PcaC is a protein from Campylobacter, and the sequence used here may be a single domain of it. The site addressed is largely helical, with some loop residues, and mixes nonpolar, polar and charged side chains.

Target sequence: MKDTTTQENRKIKGREIQNTIFGEANITKMIESTPEDKAFINDFLSANCFGDYYTRMGLDLKTRELLTLVYLISLGGLDNQVKAHIQGNLNMGQSRKDLLNIIAALIPYIGYPKALNALNLLDDIKK

Starting design, a 68-residue helical minibinder: SSSSMDLILLALAMALIVVIAQSGSDSPRGRRALEELAEILDELEKSDDPSVQEVVREFREIYERLRS

Folding the sequences together gives this model.
């Protein structure tokens, strides 16, 4: 059965998860820097992605953060988002070695350029 | 161990979902990716990890929407 919680409640929960993964200062800066005509997307992101998707039973935040990273890498051309979610994965305890192996496993499906770009971004992020 | 293989298969499934969305389900690449996704989901359904089974159910729902 679908969640009957209001969108505002899902947004609040999602924002708490975003703060946990990325840091409250970073999330606040992202929201405040978003142009007004796109501000509603931050609400959708908090409520729908982090509030609903990241809180579904049966899957921890570490694995959800990994799947988000893979999604962004696979889209291509989203370097800032990929860097942020690489850091999110490291914050959740994913090792650099595991990220390397997972990104390499994507190569047959998403191609070398997207995967190699993601590996370069992994190298760019300090410990 | 089995959780490492499950993570890899989940990552591959996510990547294939993106490939299908970008290529279109009716394109040759999208149709092949749909076939590969179904095979990966079949393998993931063998997992004894309940949290993996929950994600597989979500990916099956996405798979059905993409193939329709």
């Amino acid at each position: 059965m679908k969640d009957t919680t209001t969108q505002e409640n899902r947004k609040i929960k999602g924002r708490e998860i975003q703060n946990t993964i990325f840091g409250e200062a970073n999330i606040t800066k992202m929201i405040e820097s978003t142009p007004e005509d796109k501000a509603f997307i931050n609400d959708f992101l908090s409520a729908n992605c982090f509030g609903d998707y990241y809180t579904r039973m049966g899957l921890d935040l570490k694995t959800r953060e990994l799947l988000t990273l893979v999604y962004l890498i696979s889209l291509g051309g989203l370097d800032n988002q990929v860097k942020a979610h690489i850091q999110g994965n490291l914050n959740m305890g994913q090792s650099r070695k595991d990220l390397l192996n997972i990104i390499a496993a994507l190569i047959p499906y998403i191609g070398y350029p997207k995967a190699l770009n993601a590996l370069n971004l992994l190298d760019d992020i300090k410990k | 161990s089995s959780s490492s293989m499950d993570l890899i298969l989940l990552a591959l499934a996510m990547a294939l979902i993106v490939v299908i969305a970008q290529s279109g389900s009716d394109s040759p690449r999208g149709r092949r990716a749909l076939e590969e996704l179904a095979e990966i989901l079949d393998e993931l359904e063998k997992s004894d990890d309940p949290s993996v089974q929950e994600v597989v159910r979500e990916f099956r729902e996405i798979y059905e929407r993409l193939r329709s």

All structures and effects on binding are computed predictions, not measurements. Each trial mutates the best design so far, called the template, and is compared with it.

Problem. In binder helix 1, Q22 hydrogen-bonds to the backbone of target L75. What does Q22W do?

Solution. The variant is a far poorer predicted binder and is set aside. It cannot be placed reliably on the target. Tryptophan probably cannot reproduce the slender amide's hydrogen bond, and its ring may not fit.

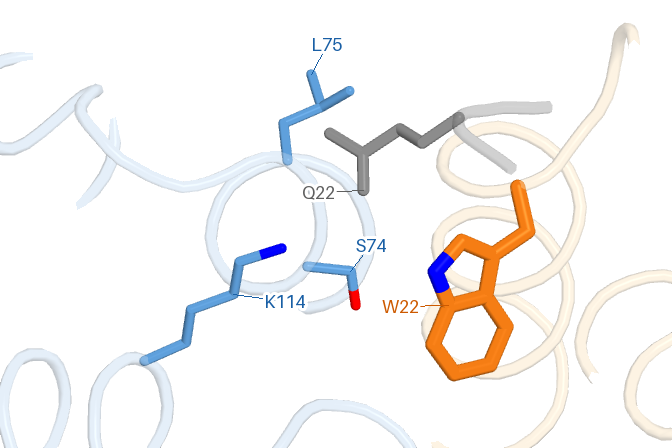
Q22W, laid onto the template's pose, near target S74, L75 and K114, with the old side chain gray, the new one orange and target residues blue. These views use one predicted model apiece and draw its polar contacts as dashes; the text follows the consensus of the predictions, so the two can differ.

Problem. E36, in binder helix 2, only grazes target Y109. How does the shorter acid of E36D fare?

Solution. It is computed to be favorable and joins the template. D36 rests against Y109, while binder E58 loses its salt bridge to target R64. The shorter side chain may sit more comfortably beside the ring.

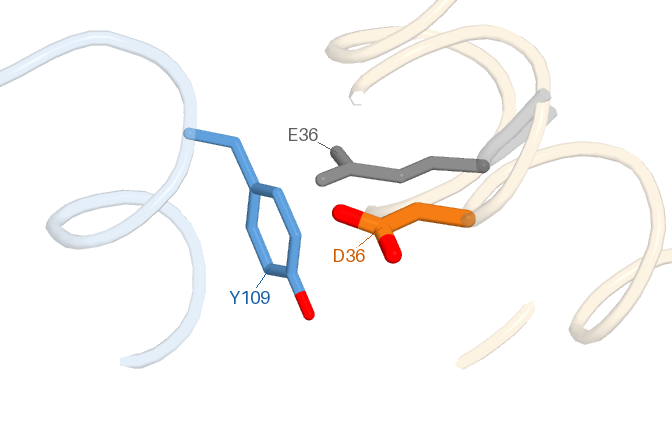
E36D beside target Y109.

Problem. M14, in binder helix 1, lies against target L67, V70 and Y71. What follows from M14A?

Solution. The variant is predicted to bind more tightly and becomes the template. A14 keeps V70 and Y71 but gives up L67, and binder E58 regains its bridge to target R64. A small side chain may let the helix settle closer.

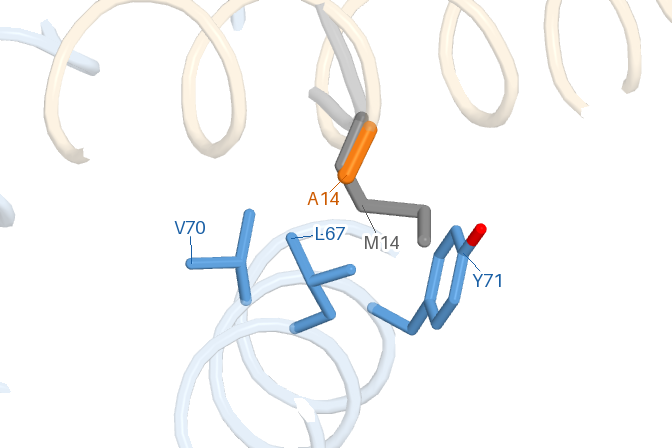
M14A with target L67, V70 and Y71.

Problem. S51, in binder helix 3, contacts target loop residue L59. What is the effect of S51E?

Solution. The prediction is essentially unchanged, so the template stays. E51 touches target L59 and D60 and hydrogen-bonds to T63 and the D60 backbone. Repulsion from the nearby D60 carboxylate may cancel these gains.

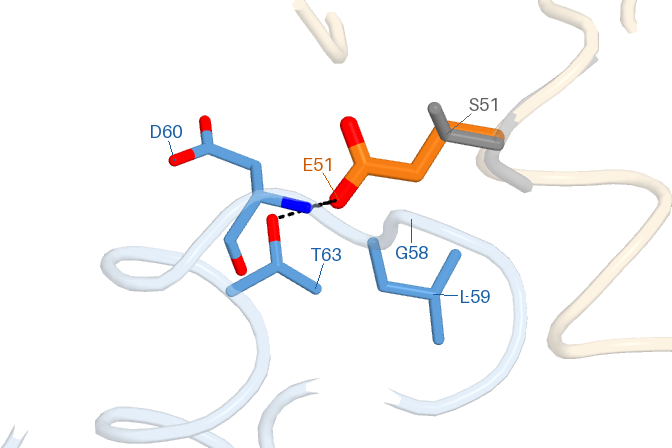
S51E with target G58, L59, D60 and T63.

Problem. From binder helix 2, R29 hydrogen-bonds to the backbone of target Y109. How does R29Y compare?

Solution. It comes out behind in the prediction and is dropped. Y29 keeps a hydrogen bond to that backbone, and binder V19 now leans on Y109, so the contacts do not explain the loss.

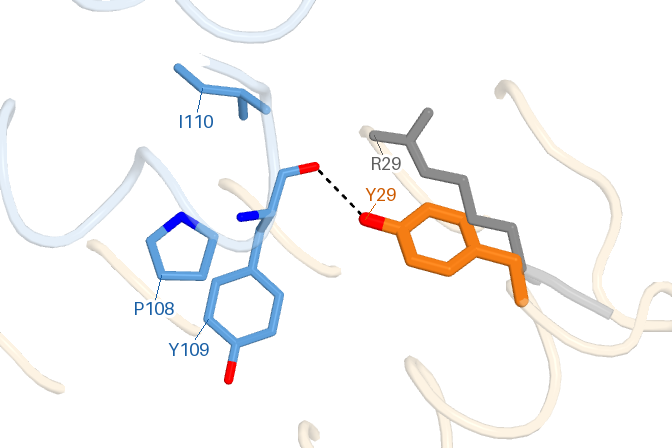
R29Y with target P108, Y109 and I110.

Problem. V18, in binder helix 1, nestles against target Y71, S74 and L75. What happens with V18I?

Solution. The mutation is predicted to be tolerated, without gain, and is not kept. I18 meets the same residues, suggesting that its extra carbon fits but adds little.

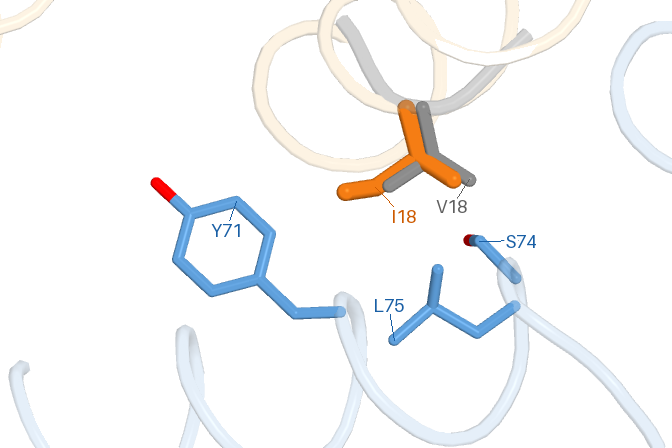
V18I with target Y71, S74 and L75.

Problem. In the present template, binder D36 only brushes target Y109. What does D36I do?

Solution. It is computed to be unfavorable, and D36 remains. I36 does pack against Y109, so touching that ring cannot alone explain the preference here. A short polar side chain may better suit a partly exposed position.

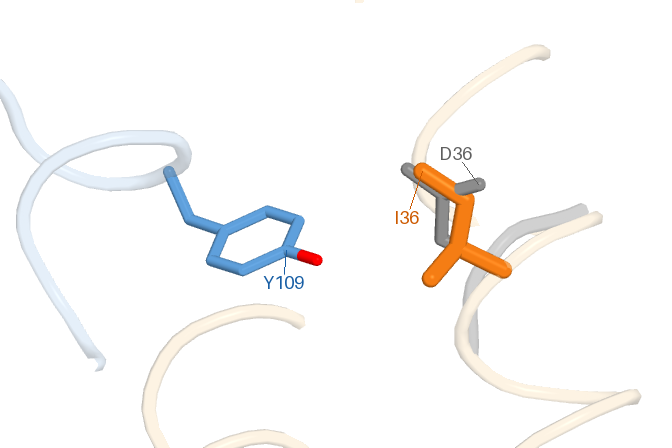
D36I beside target Y109.

Problem. V19, in binder helix 1, makes marginal contact with target Y109 and I110. How does V19Y fare?

Solution. It is predicted to be severely damaging and is discarded. No dependable binding arrangement emerges. The gap beside valine is probably too narrow for an aromatic ring.

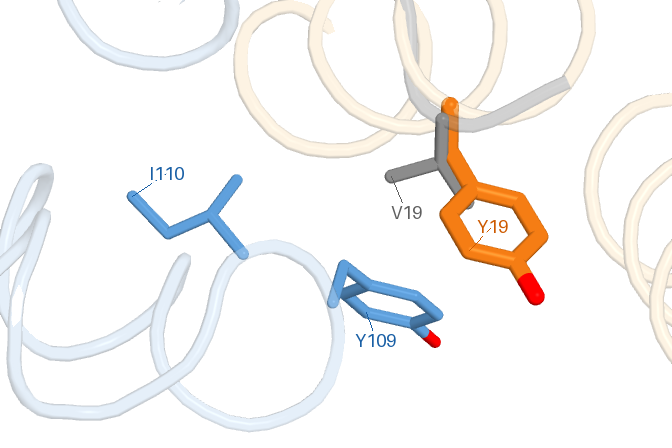
V19Y with target Y109 and I110.

Problem. V55, in binder helix 3, rests on target L59. What comes of V55I?

Solution. The two designs are about level in the prediction, so the template stands. I55 reaches target T63 and L67 as well as L59, but the wider contact brings no evident benefit.

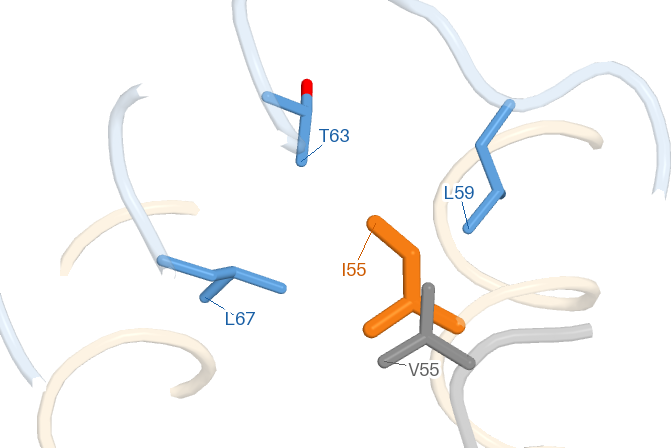
V55I with target L59, T63 and L67.

Problem. A11, in binder helix 1, lightly touches target L67, V70, I102 and L106. What does A11F do at this nonpolar patch?

Solution. The variant is predicted to bind far more weakly and is not kept. Its position on the target is uncertain. Although phenylalanine matches the patch in chemistry, its rigid shape may keep the helices apart.

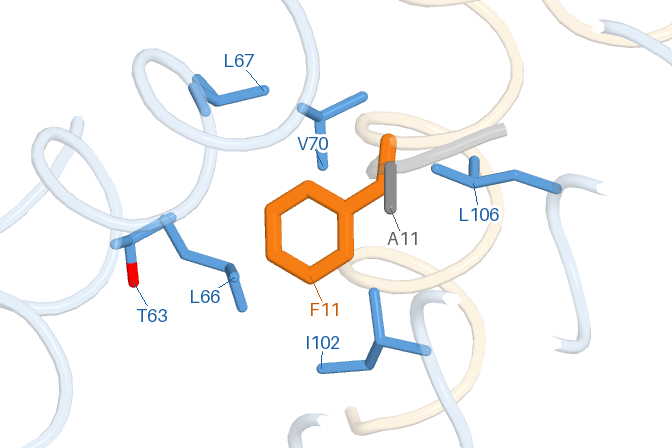
A11F with target T63, L66, L67, V70, I102 and L106.

Problem. L7, early in binder helix 1, sits against target L66. How does L7A compare?

Solution. The variant is a poorer predicted binder, so L7 stays. A7 scarcely reaches L66, and lost hydrophobic contact is the likely cost.

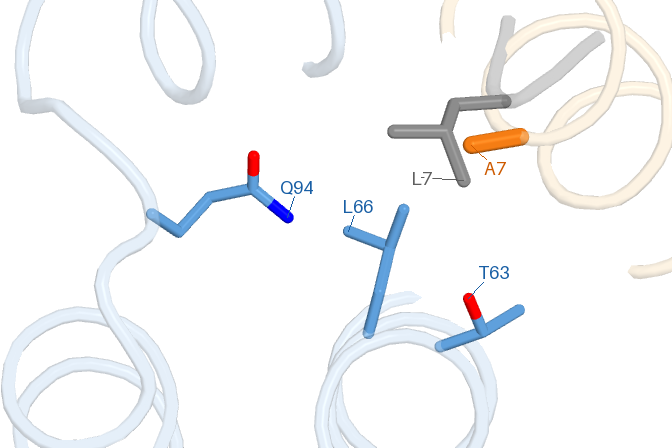
L7A with target T63, L66 and Q94.

Problem. L12, in binder helix 1, contacts target A105, L106 and Y109. What is the effect of L12I?

Solution. It is predicted to be advantageous and is carried forward. I12 packs only against Y109, so the contacts offer no clear explanation. Branching nearer the backbone may simply fit this surface better.

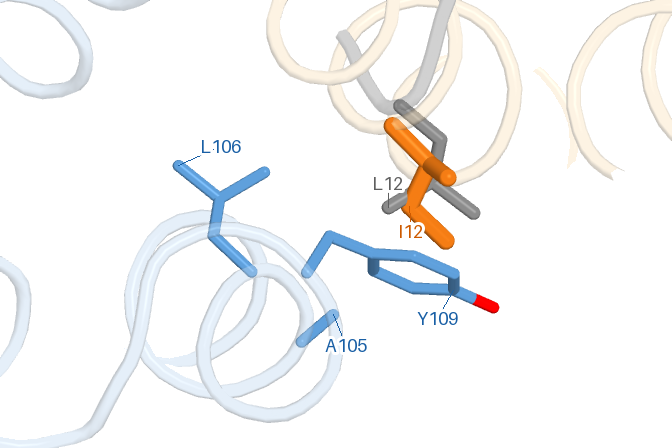
L12I with target A105, L106 and Y109.

Problem. Along binder helix 3, S51 now just skims target L59, E54 skims M57, and V55 rests on L59. What does S51E/E54L/V55I do?

Solution. The combination comes out ahead in the prediction and becomes the template. All three new residues contact L59, and I55 also meets target T63. E51 hydrogen-bonds to T63 and the backbone of target D60, despite the like charge nearby. Together they may bury L59 more fully. S51E and V55I were each neutral on an earlier template, but E54L is not tested alone, so its effect cannot be separated from cooperation among the three.

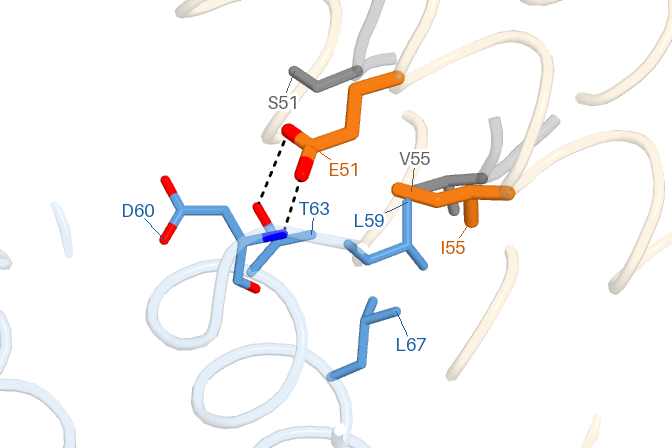
S51E and V55I with target L59, D60, T63 and L67.

Problem. In binder helix 1, A14 contacts target V70 and Y71; A15 grazes V70, S74, L106 and I110; and V18 meets Y71, S74 and L75. How does A14T/A15L/V18Y fare?

Solution. It is computed to be highly unfavorable and is rejected. The complex cannot be modelled with confidence. Enlarging three inward-facing residues probably crowds the interface, though no single mutation can be blamed.

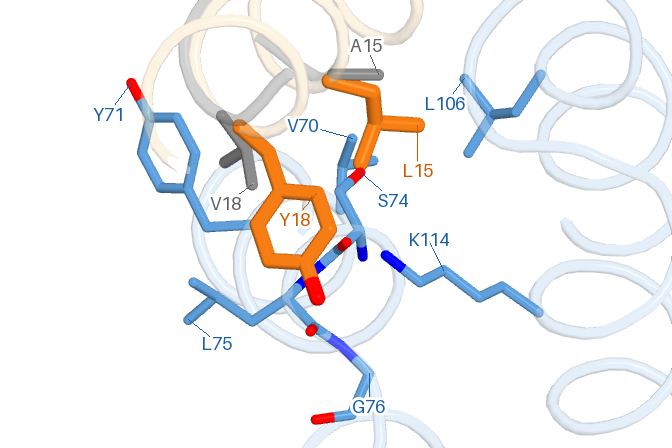
V18Y and A15L, laid onto the template's pose, with target V70, Y71, S74, L75, G76, L106 and K114.

Problem. Binder A11 brushes target V70, I102 and L106, and binder I55 contacts L59 and T63. E58, in binder helix 3, forms salt bridges with target R56 and R64 and leans on M57. What follows from A11P/I55L/E58Q?

Solution. The variant falls far behind in the prediction, leaving the template as it is. No reliable placement is found. Proline may distort helix 1, glutamine lacks the charge for salt bridges, and leucine may pack differently, but their shares are unknown.

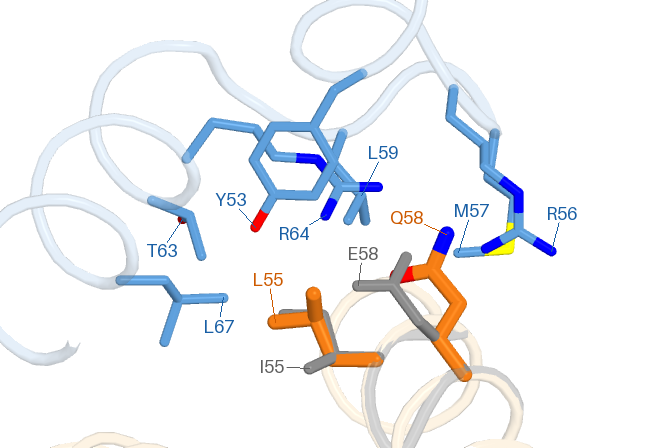
E58Q and I55L, laid onto the template's pose, with target Y53, R56, M57, L59, T63, R64 and L67.

Problem. Binder A11 still has only slight contact with target V70, I102 and L106. What happens with A11W?

Solution. It is predicted to be damaging, and A11 is retained. W11 packs against target L66, L67, V70 and I102, and binder R57 gains contact with target M57. Accommodating the ring may shift the binder from a better fit. The smaller phenylalanine cost more on an earlier template, so size alone is not the explanation.

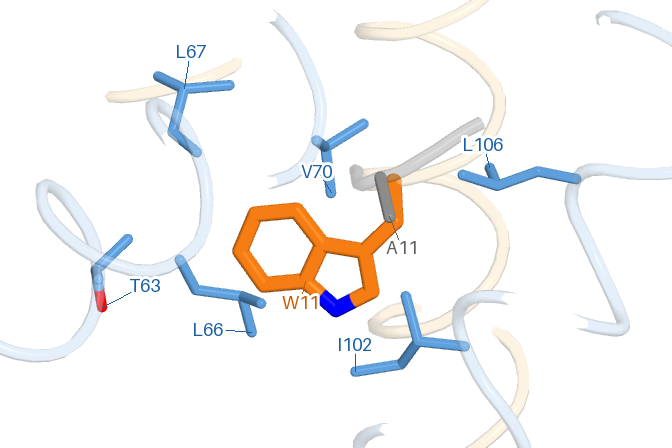
A11W with target T63, L66, L67, V70, I102 and L106.

Problem. Binder L7 now sits at the edge of contact with target L66, Q94 and I102. How does L7I compare?

Solution. It is computed to be neutral and is not adopted. I7 settles against I102, suggesting that either branched nonpolar residue serves here.

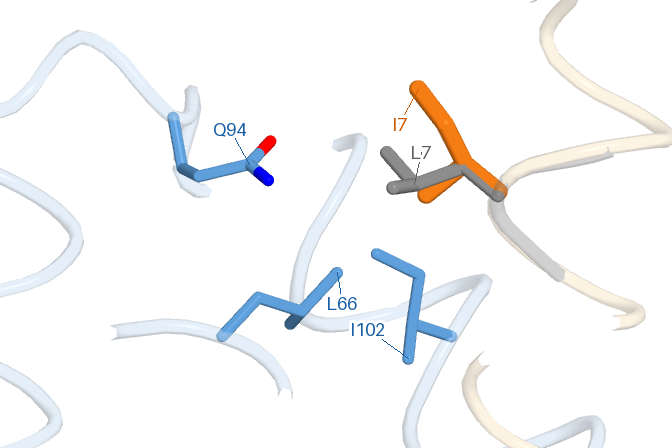
L7I with target L66, Q94 and I102.

Problem. Binder L7 lightly touches target L66, Q94 and I102. Binder Q22 lies against target L75 and hydrogen-bonds to its backbone and to K114, while binder L54 covers L59. What does L7K/Q22G/L54I do?

Solution. The variant is predicted to bind more weakly and is not kept. K7 gains a hydrogen bond to target Q94 and a salt bridge to D98, I54 contacts M57 and L59, and binder E51 adds contact with target D60. G22 has no consistent partner. Losing the glutamine's interactions may outweigh the gains, although this trial does not isolate that mutation.

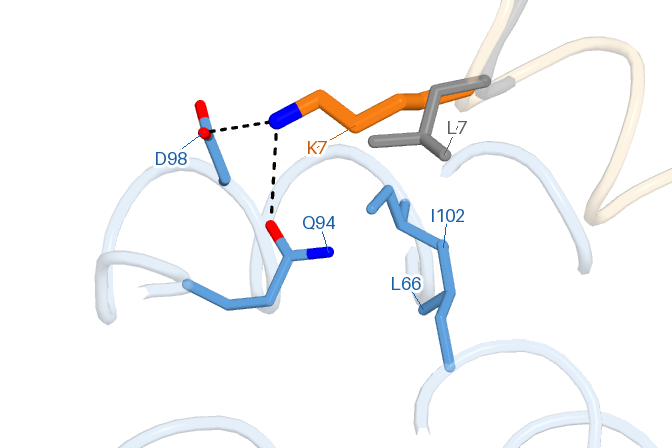
L7K with target L66, Q94, D98 and I102.

The best design overall carries L12I/M14A/E36D/S51E/E54L/V55I. It is a far better predicted binder than the start, and its interface is modelled with confidence.

Final sequence: SSSSMDLILLAIAAALIVVIAQSGSDSPRGRRALEDLAEILDELEKSDDPEVQLIVREFREIYERLRS

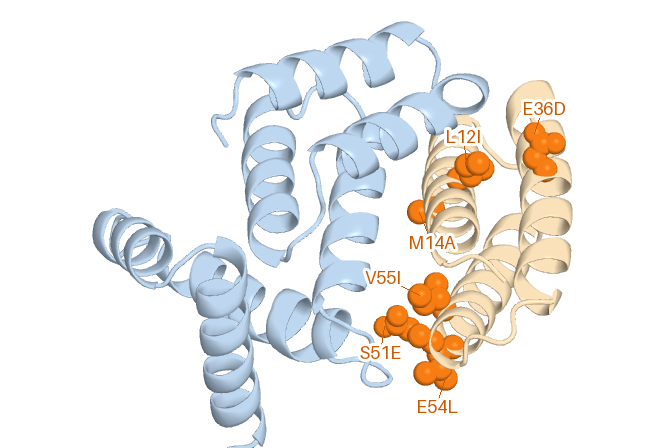
The final complex, with the target pale blue, the binder pale orange and side chains that differ from the start as orange spheres.

Against this target, the predictions favor a compact nonpolar face on binder helix 1: I12 and L16 against target Y109, a small A14 against V70 and Y71, and valine or isoleucine at 18 against Y71, S74 and L75. Position 7 does best with leucine or isoleucine. Polar residues complete this side, with binder Q22 hydrogen-bonding to target K114 and the L75 backbone, binder R29 to the Y109 backbone, and aspartate preferred at 36.

On binder helix 3, the predictions favor E51, L54 and I55 together around target L59, with E51 also supplying hydrogen bonds. Binder F59 lies against target L67, while the acidic E58 pairs with target R56 and R64, and E61 with R56.

The predictions discourage aromatic replacements at binder positions 11, 19, 22 and 29, alanine at 7, isoleucine at 36, and enlarging 14, 15 and 18 together. Proline in helix 1 and the loss of Q22 or of the E58 charge are also suspect. Throughout, a side chain's fit appears to matter more than how many target residues it touches.